Side-chain edits in a nanobody directed at a Clostridioides difficile Rha family transcriptional regulator

Target, the Rha family regulator: MKDLKIVKVNNKLTTDSRDIALMVEKEHKILLRDIRNYINQMEEANKNMSTDLYPSDYFIENTYLDDYKREKPCYAITKIGCDFIANKMTGIKGTAFTGIYTKKI

Binder, the starting nanobody (VHH, 119 residues): EVQLVESGGGLVQAGGSLRLFCAASGFTVGVSVMAWLRQAPGKRREWVALINVNGETYYAKSVKDRFTISRDNAKNTVSLQMNSLKPEDTAIYFCAKVNIASLKKPASWGQGTQVTVSS

The predicted pose of the binder on its target:
Amino acid sequence: MKDLKIVKVNNKLTTDSRDIALMVEKEHKILLRDIRNYINQMEEANKNMSTDLYPSDYFIENTYLDDYKREKPCYAITKIGCDFIANKMTGIKGTAFTGIYTKKI
Amino acid sequence: EVQLVESGGGLVQAGGSLRLFCAASGFTVGVSVMAWLRQAPGKRREWVALINVNGETYYAKSVKDRFTISRDNAKNTVSLQMNSLKPEDTAIYFCAKVNIASLKKPASWGQGTQVTVSS
Repeated sequence: MKDLKIVKVNNKLTTDSRDIALMVEKEHKILLRDIRNYINQMEEANKNMSTDLYPSDYFIENTYLDDYKREKPCYAITKIGCDFIANKMTGIKGTAFTGIYTKKI
Repeated sequence: EVQLVESGGGLVQAGGSLRLFCAASGFTVGVSVMAWLRQAPGKRREWVALINVNGETYYAKSVKDRFTISRDNAKNTVSLQMNSLKPEDTAIYFCAKVNIASLKKPASWGQGTQVTVSS
């Protein structure tokens, strides 16, 4: 059963990138790579298109401990970060993700 | 511009306590992964304590149960409470903003504050 745990970070509601990865049936490291690419594209747009995008409004860098007590990267993903990810998806997985997070965030 | 300024270091006797402070500017501590590192003379810089954006804390084995990392989001500061200090805790202590792409190399750190523990 797939669900999103909601955690408040600095008065913003967020969900963990690991939970999103499980929900959309994507490896967590692949989702991390995708998010890093989105961040890079936002920065490129700021330089080349004079936009005013702040990646941390979407994707807050975070860490967690794995089963071996090693620190690993993740993101705390805000509502607009979920909107961003959902807009890159199609089909049943994108619809399900969108339906679920919009009720919770 | 990201800036980190450590303070609160000094000379203290073994068994004593000290509280370090880190003032951050140019970014928001409350949405950042923050850490303390230290470097003893002739040694490489080592990880000491970390606080993630959920407020979860992690410590090196050598300092666990003696040191406490915390942050104050309203003041945009991070602190390190150091209790039961030992001479081997003598080092320059650095506050750092963690880069999750390279957890071993912080993205930014300050000039450091000296902590000297006498026996």

The site lies mostly on the target's β-strands, and all three of the binder's complementarity-determining regions (CDRs) reach it. CDR1 rests against target Asn10, Ile60, Asn62 and Thr63. CDR2 hydrogen-bonds to target Asn62 and the backbone of Thr63, and also touches Val9, Ile60, Leu65 and Glu71. CDR3 covers target Glu61, Glu71, Lys72, Pro73 and Tyr75. Residues are numbered sequentially along each chain, without an antibody numbering scheme.

All structures and outcomes here are predictions, with no affinity measurements behind them. Each candidate makes one edit to the incumbent, the best design so far, and is ranked against it.

1. Leucine in place of Ile100, in CDR3, ranks worse than the starting design. Ile100 lies against target Glu61, Pro73 and Tyr75, and its backbone hydrogen-bonds to Glu61. Leucine only grazes target Thr63, Glu71 and Pro73. Binder Tyr58 and Leu103 also come away from target Glu71, and Leu103 from Lys72. The two side chains are isomers, so the position of the branch probably matters.

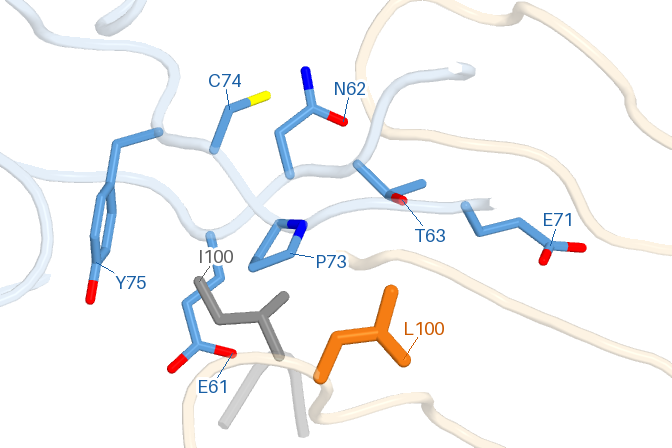
Leucine (orange) in place of binder Ile100 (gray), with target residues including Glu61, Pro73 and Tyr75 in blue. In every panel, a dashed line is a polar contact in that particular model; the text follows the consensus of the predictions, so the two can differ.

2. Lysine in place of Ile100 gives a predicted loss. It trades the isoleucine's packing for a salt bridge to target Glu71, while binder Ala101 picks up backbone hydrogen bonds to target Glu61 and Tyr75. Binder Tyr58 and Leu103 lose the same contacts as in candidate 1. The new polar contacts apparently cannot make up for a compact nonpolar fit.

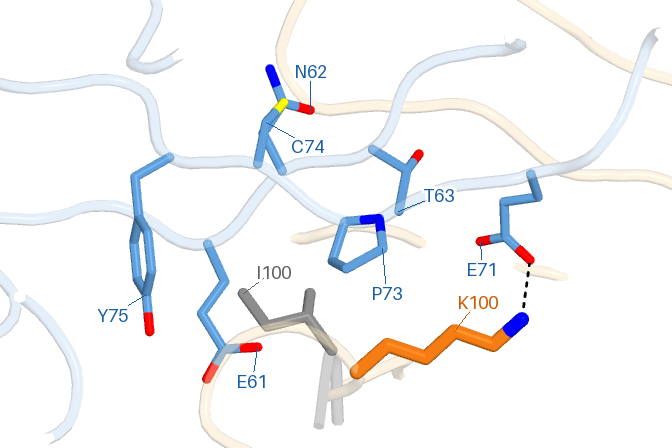
Lysine in place of binder Ile100, with target Glu61, Glu71 and Tyr75.

3. Tyrosine in place of Asn54, in CDR2, ranks better, and this candidate becomes the incumbent. The asparagine offers a hydrogen bond to target Asn62. The tyrosine spreads across target Val7, Val9, Asp16 and Ala76 and hydrogen-bonds to Asp16. A ring tipped with a hydroxyl plausibly suits this patch, where small nonpolar side chains sit beside a carboxylate. Elsewhere, binder Ile100 gains contact with target Asn62, and binder Tyr58 loses target Glu71.

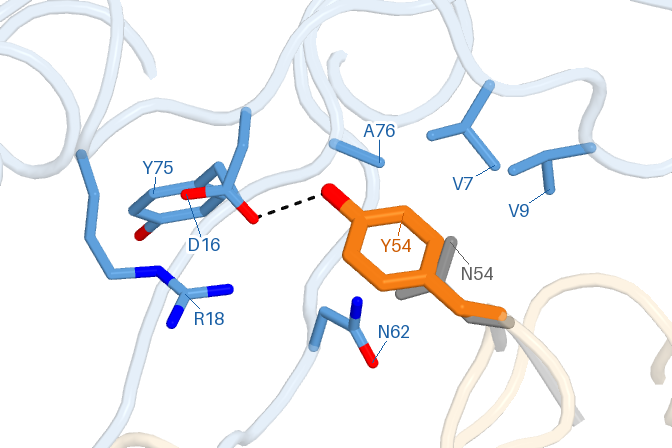
Tyrosine in place of binder Asn54, with target Val7, Val9, Asp16 and Ala76.

4. Histidine in place of Val33, in CDR1, brings a large predicted loss. Val33 sits against target Asn62 and Thr63, in the middle of the site. With histidine, the binder cannot be placed on the target with confidence, so there are no reliable new contacts to interpret. One possibility is that the larger, more polar ring does not fit the valine's space.

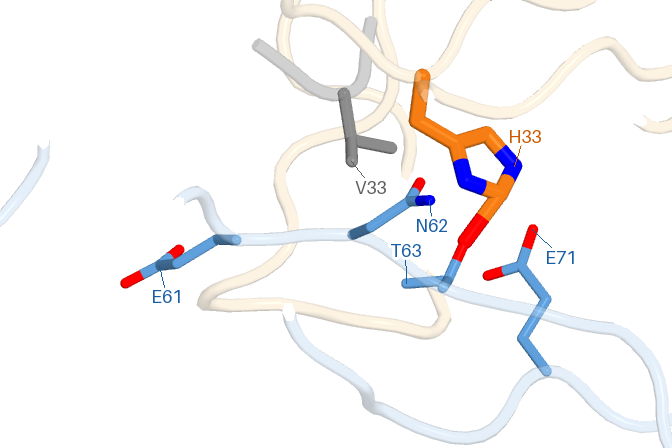
Histidine in place of binder Val33, with target Asn62 and Thr63.

5. Leucine in place of Ile100, now alongside Tyr54, ranks worse. The leucine touches target Asn62 and Thr63 and makes a backbone hydrogen bond to Glu61, but gives up the isoleucine's hold on Pro73 and Tyr75. Binder Leu103 leaves target Glu71 and Lys72, although binder Trp47 reaches Glu71 and binder Ala101 reaches Glu61. In both backgrounds, β-branched isoleucine seems the closer match to the target's proline and tyrosine rings.

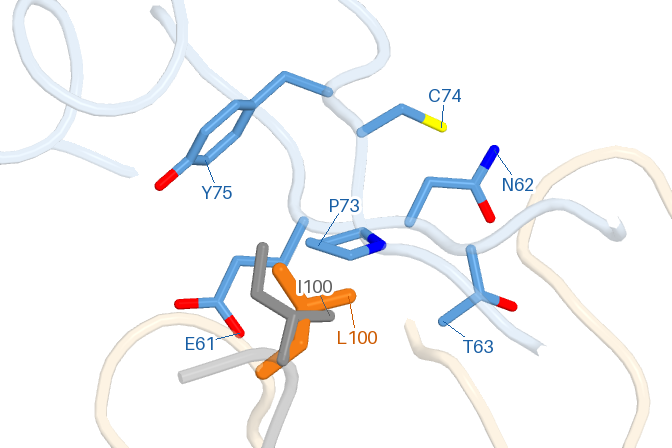
Leucine in place of binder Ile100, with target Glu61, Asn62, Thr63, Pro73 and Tyr75.

6. With aspartate in place of Asn52, in CDR2, the candidate ranks far worse. Contact with target Asn62 survives, but the hydrogen bond to the backbone of target Thr63 does not. Aspartate has nearly the shape of asparagine, yet it is charged and its side chain cannot donate a hydrogen bond, which may account for the loss. CDR3 also loosens, with Ile100 leaving target Tyr75 and Leu103 leaving target Glu71 and Lys72.

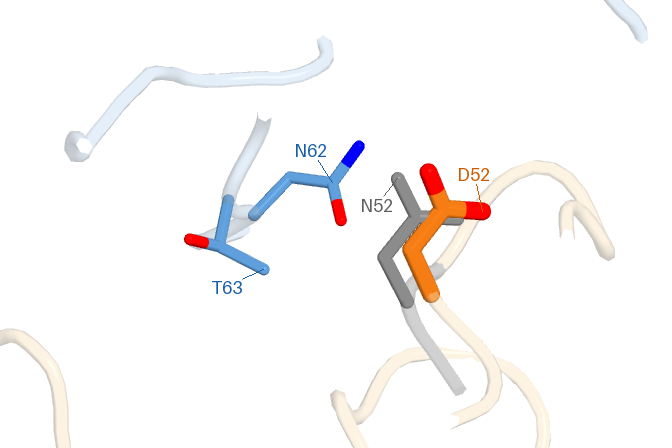
Aspartate in place of binder Asn52, with target Asn62 and Thr63.

7. Arginine in place of Tyr58, in CDR2, gives a predicted gain, and the new incumbent carries both Tyr54 and Arg58. In the previous incumbent, Tyr58 touches only target Leu65. Arginine keeps that contact, lies against target Glu71 and forms a salt bridge with it. Its aliphatic stem and charged tip probably serve the leucine and the glutamate at once. Binder Leu50 also gains contact with target Glu71, and binder Tyr54 with target Asn62.

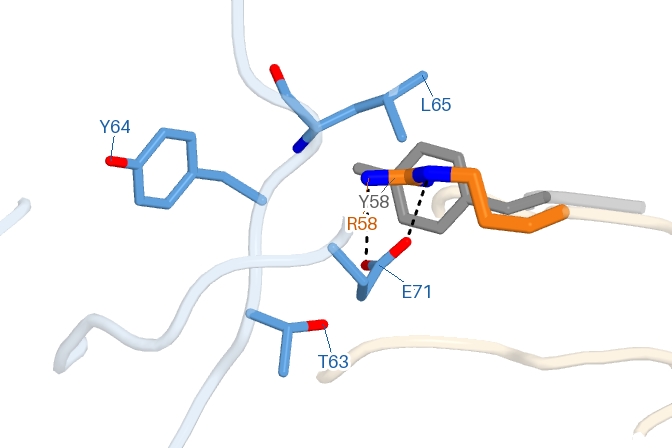
Arginine in place of binder Tyr58, with target Leu65 and Glu71.

8. Threonine in place of Val31, in CDR1, ranks about the same and is not carried forward. Threonine is close to valine in shape and meets the same target residues, Asn10 and Ile60. Binder Asn52 and Tyr54 no longer rest on target Asn62, at no evident cost. Position 31 appears to tolerate a hydroxyl without profiting from it.

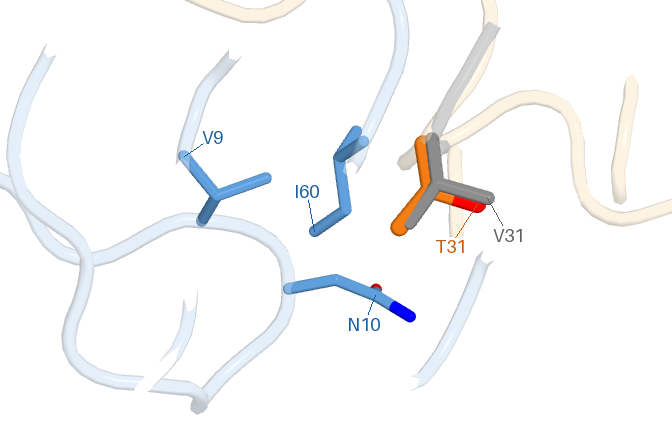
Threonine in place of binder Val31, with target Val9, Asn10 and Ile60.

9. Glutamine in place of Asn52 produces a large predicted loss. Like asparagine, it touches target Asn62 and hydrogen-bonds to the backbone of Thr63. The only contact lost is between binder Tyr54 and target Asn62, which candidate 8 loses without penalty, so the contacts do not explain the result. The extra methylene may make the same hydrogen bond possible only under strain.

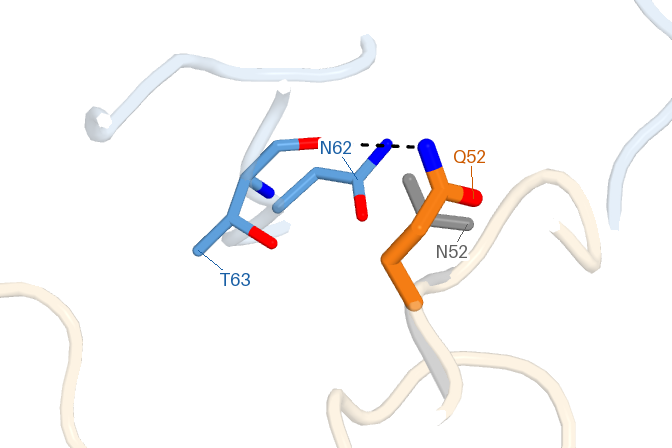
Glutamine in place of binder Asn52, with target Asn62 and Thr63.

10. Tryptophan in place of Val31 leaves the ranking essentially unchanged, and the incumbent stays. The indole retains the valine's contacts with target Asn10 and Ile60 and extends to Lys12, while binder Tyr54 loses its packing against target Asp16. Room for so large a ring suggests that position 31 lies at an open edge of the interface.

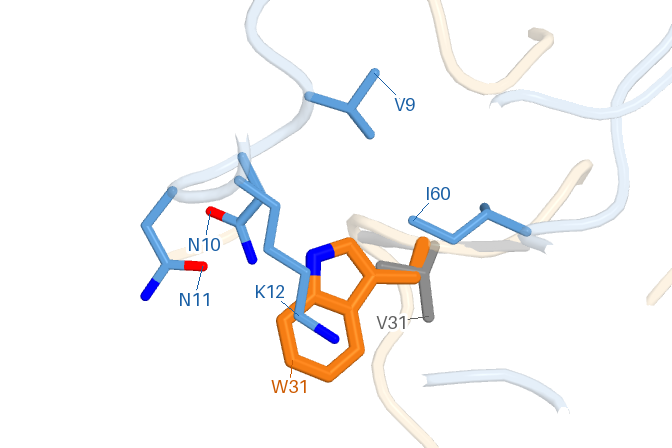
Tryptophan in place of binder Val31, with target Asn10, Lys12 and Ile60.

11. Aspartate in place of Asn52, this time with Arg58 present, ranks worse. As in candidate 6, it stays against target Asn62 but loses the hydrogen bond to the Thr63 backbone. Binder Leu50 shifts from target Glu71 to Thr63, and binder Tyr54 and Ile100 lose target Asn62 and Tyr75, respectively. Together with the glutamine result, this suggests that position 52 needs both a neutral amide and the length of asparagine.

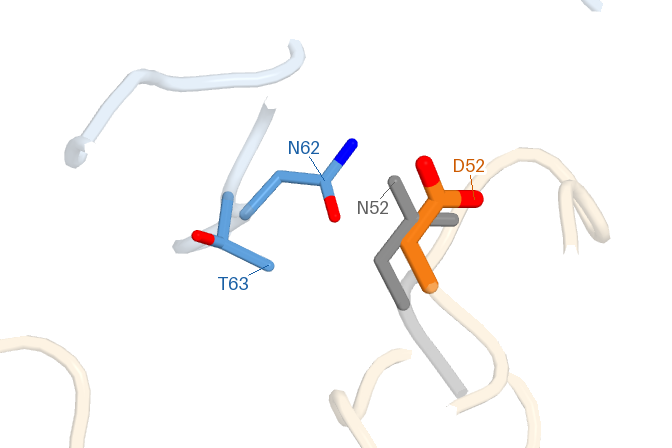
Aspartate in place of binder Asn52, beside target Asn62 and Thr63.

12. Tyrosine in place of Leu103, in CDR3, is a predicted loss. Leucine rests on target Glu71 and Lys72, whereas tyrosine lies against target Arg36, outside the original site. Binder Lys105 forms a salt bridge with target Glu43, and binder Ala101 meets target Glu61. Binder Ile100 exchanges target Glu61 and Tyr75 for Thr63. CDR3 appears to settle in a different position, where the new contacts do not repay those lost.

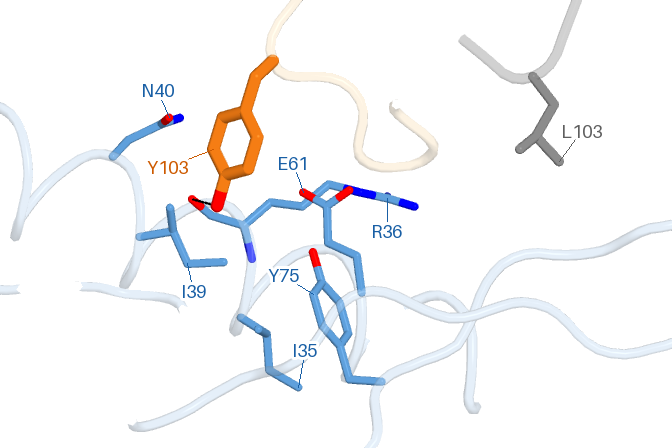
Tyrosine in place of binder Leu103, with the old binder overlaid on the new pose near target Arg36, Glu61 and Tyr75.

13. Glutamine in place of Gly30, in CDR1, ranks about level with the incumbent and is not kept. Glycine only brushes target Val9 and Asn10, and glutamine makes fuller contact with Asn10, a loop residue. Packing is lost between binder Val31 and target Ile60, binder Asn52 and target Asn62, and binder Tyr54 and target Asp16. These changes may cancel, or each may matter little.

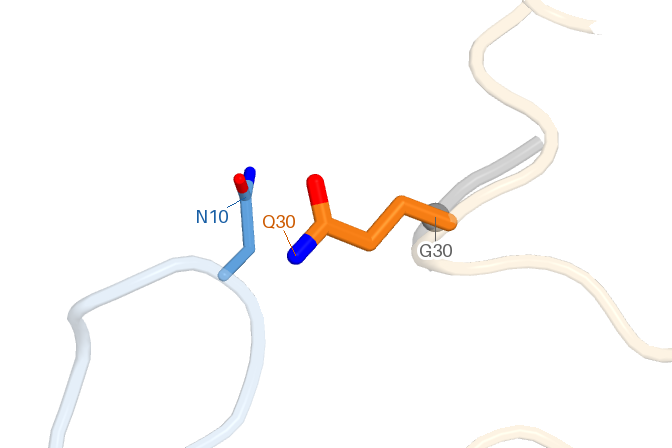
Glutamine in place of binder Gly30, with target Asn10.

14. With tyrosine in place of Leu50, in CDR2, the candidate ranks worse. Leucine sits against target Glu71, which the tyrosine scarcely meets despite its greater size. No other contact changes. The rigid ring may be unable to lie along the glutamate side chain as leucine does.

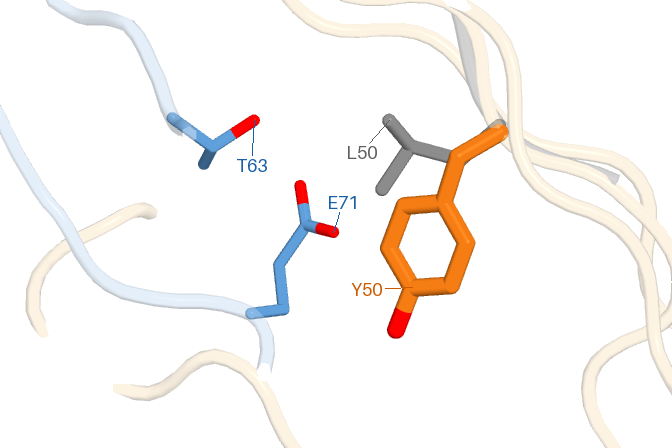
Tyrosine in place of binder Leu50, with target Thr63 and Glu71.

15. Arginine in place of Tyr54 results in a predicted loss. It keeps contact with target Val7, forms a salt bridge to Asp16 and hydrogen-bonds to the Thr63 backbone. However, the ring's packing against target Val9, Asn62 and Ala76 is gone, and the new positive charge lies close to target Arg18. Binder Ile100 also loses target Asn62. Reduced coverage, perhaps compounded by repulsion, seems to outweigh the salt bridge.

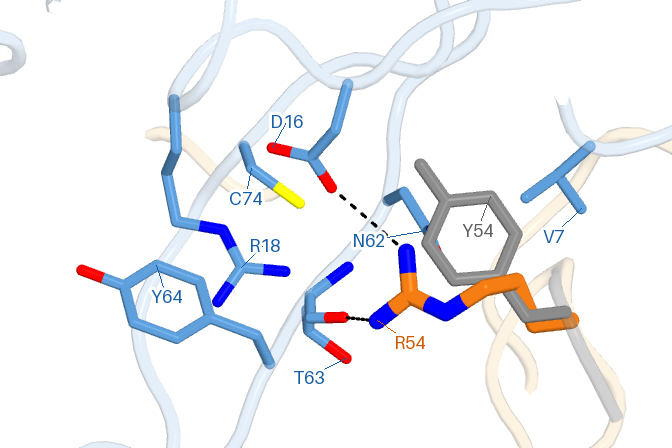
Arginine in place of binder Tyr54, with target Val7, Asp16, Arg18 and Thr63.

16. Aspartate in place of Leu103 ranks worse. The leucine's packing against target Glu71 and Lys72 disappears, and aspartate finds no lasting partner. Binder Tyr54 loses target Asn62, and binder Ile100 loses target Tyr75. Although its target neighbours are charged, leucine probably uses their aliphatic stems, which a short, charged side chain would cover poorly.

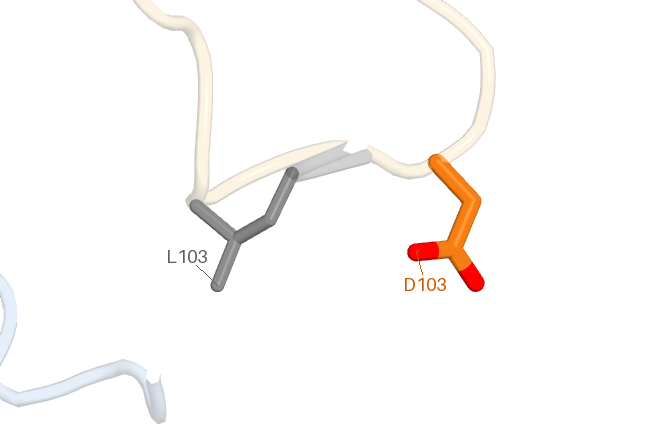
Aspartate in place of binder Leu103, with the old binder overlaid on the new pose and no target residue near enough to draw.

17. Histidine in place of Tyr54 gives a predicted loss. Of the tyrosine's target contacts only Val7 remains, and the hydrogen bond to Asp16 is absent. Binder Ile100 again loses target Asn62. Aromatic character alone appears insufficient, since the smaller ring does not span the patch that tyrosine covers.

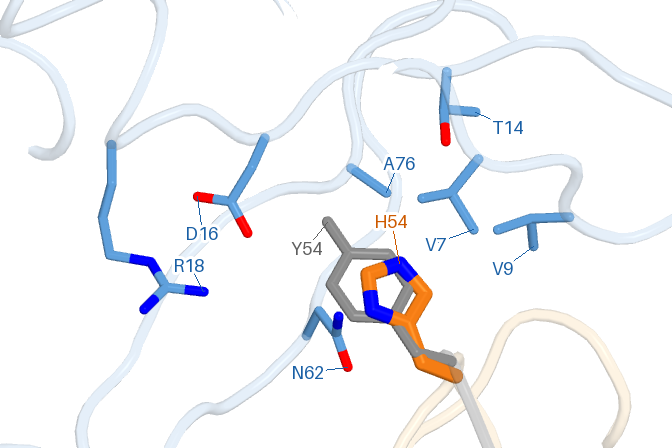
Histidine in place of binder Tyr54, with target Val7, Val9, Asp16 and Ala76.

18. Asparagine in place of Val31 makes no clear difference to the ranking, so valine stays. Asparagine keeps target Ile60 but loses Asn10, and binder Tyr54 no longer lies against target Asp16. With threonine and tryptophan also neutral, the identity of residue 31 seems to matter little.

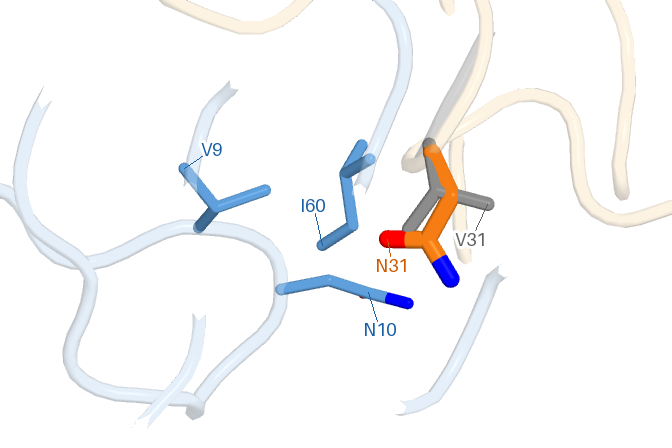
Asparagine in place of binder Val31, with target Val9, Asn10 and Ile60.

19. Glutamine in place of Leu103 ranks worse. It gives up target Glu71 and Lys72 and holds no consistent contact of its own. Binder Ile100 gains target Thr63 but loses Tyr75, and binder Tyr54 loses target Asn62. Every replacement tried at position 103 separates Ile100 from Tyr75, which suggests that the leucine helps to seat CDR3 as a whole.

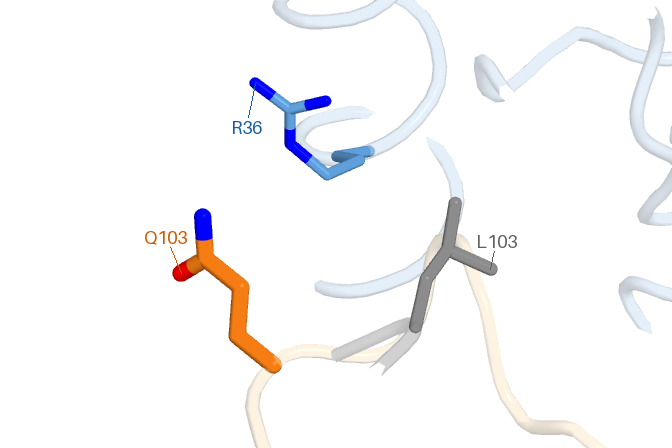
Glutamine in place of binder Leu103, with the old binder overlaid on the new pose near target Arg36.

The best design overall is candidate 7, with tyrosine in place of Asn54 and arginine in place of Tyr58. It ranks far better than the starting design, and its interface is predicted with confidence.

Final binder sequence: EVQLVESGGGLVQAGGSLRLFCAASGFTVGVSVMAWLRQAPGKRREWVALINVYGETRYAKSVKDRFTISRDNAKNTVSLQMNSLKPEDTAIYFCAKVNIASLKKPASWGQGTQVTVSS

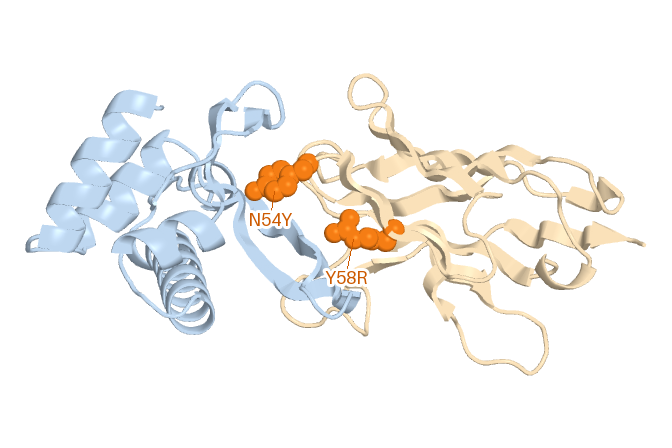
The final complex, with the target in pale blue, the binder in pale orange, and binder Tyr54 and Arg58 as orange spheres.

The predictions favor a binder with compact side chains over target Asn62 and Thr63: valine at position 33, and asparagine at 52 for its hydrogen bond to the target backbone. Binder Val53 also sits on this part of the site, though no candidate varies it. Around this centre, they favor side chains that combine packing with a polar bond. Tyrosine at 54 covers target Val7, Val9 and Ala76 while hydrogen-bonding to Asp16, and arginine at 58 lies on target Leu65 while pairing with Glu71. Branched aliphatic residues complete the interface, with leucine at 50 against target Glu71, isoleucine at 100 against target Glu61, Asn62, Pro73 and Tyr75, and leucine at 103 against target Glu71 and Lys72. Binder positions 30 and 31 accept the edits tried without a predicted gain.

The predictions disfavor histidine at 33, tyrosine at 50, added negative charge or length at 52, a smaller ring at 54, a shifted branch at 100, and polar or aromatic replacements at 103. They also disfavor salt bridges that come at the expense of packing, as at 54 and 100. The salt bridge they favor, at 58, leaves the existing packing in place.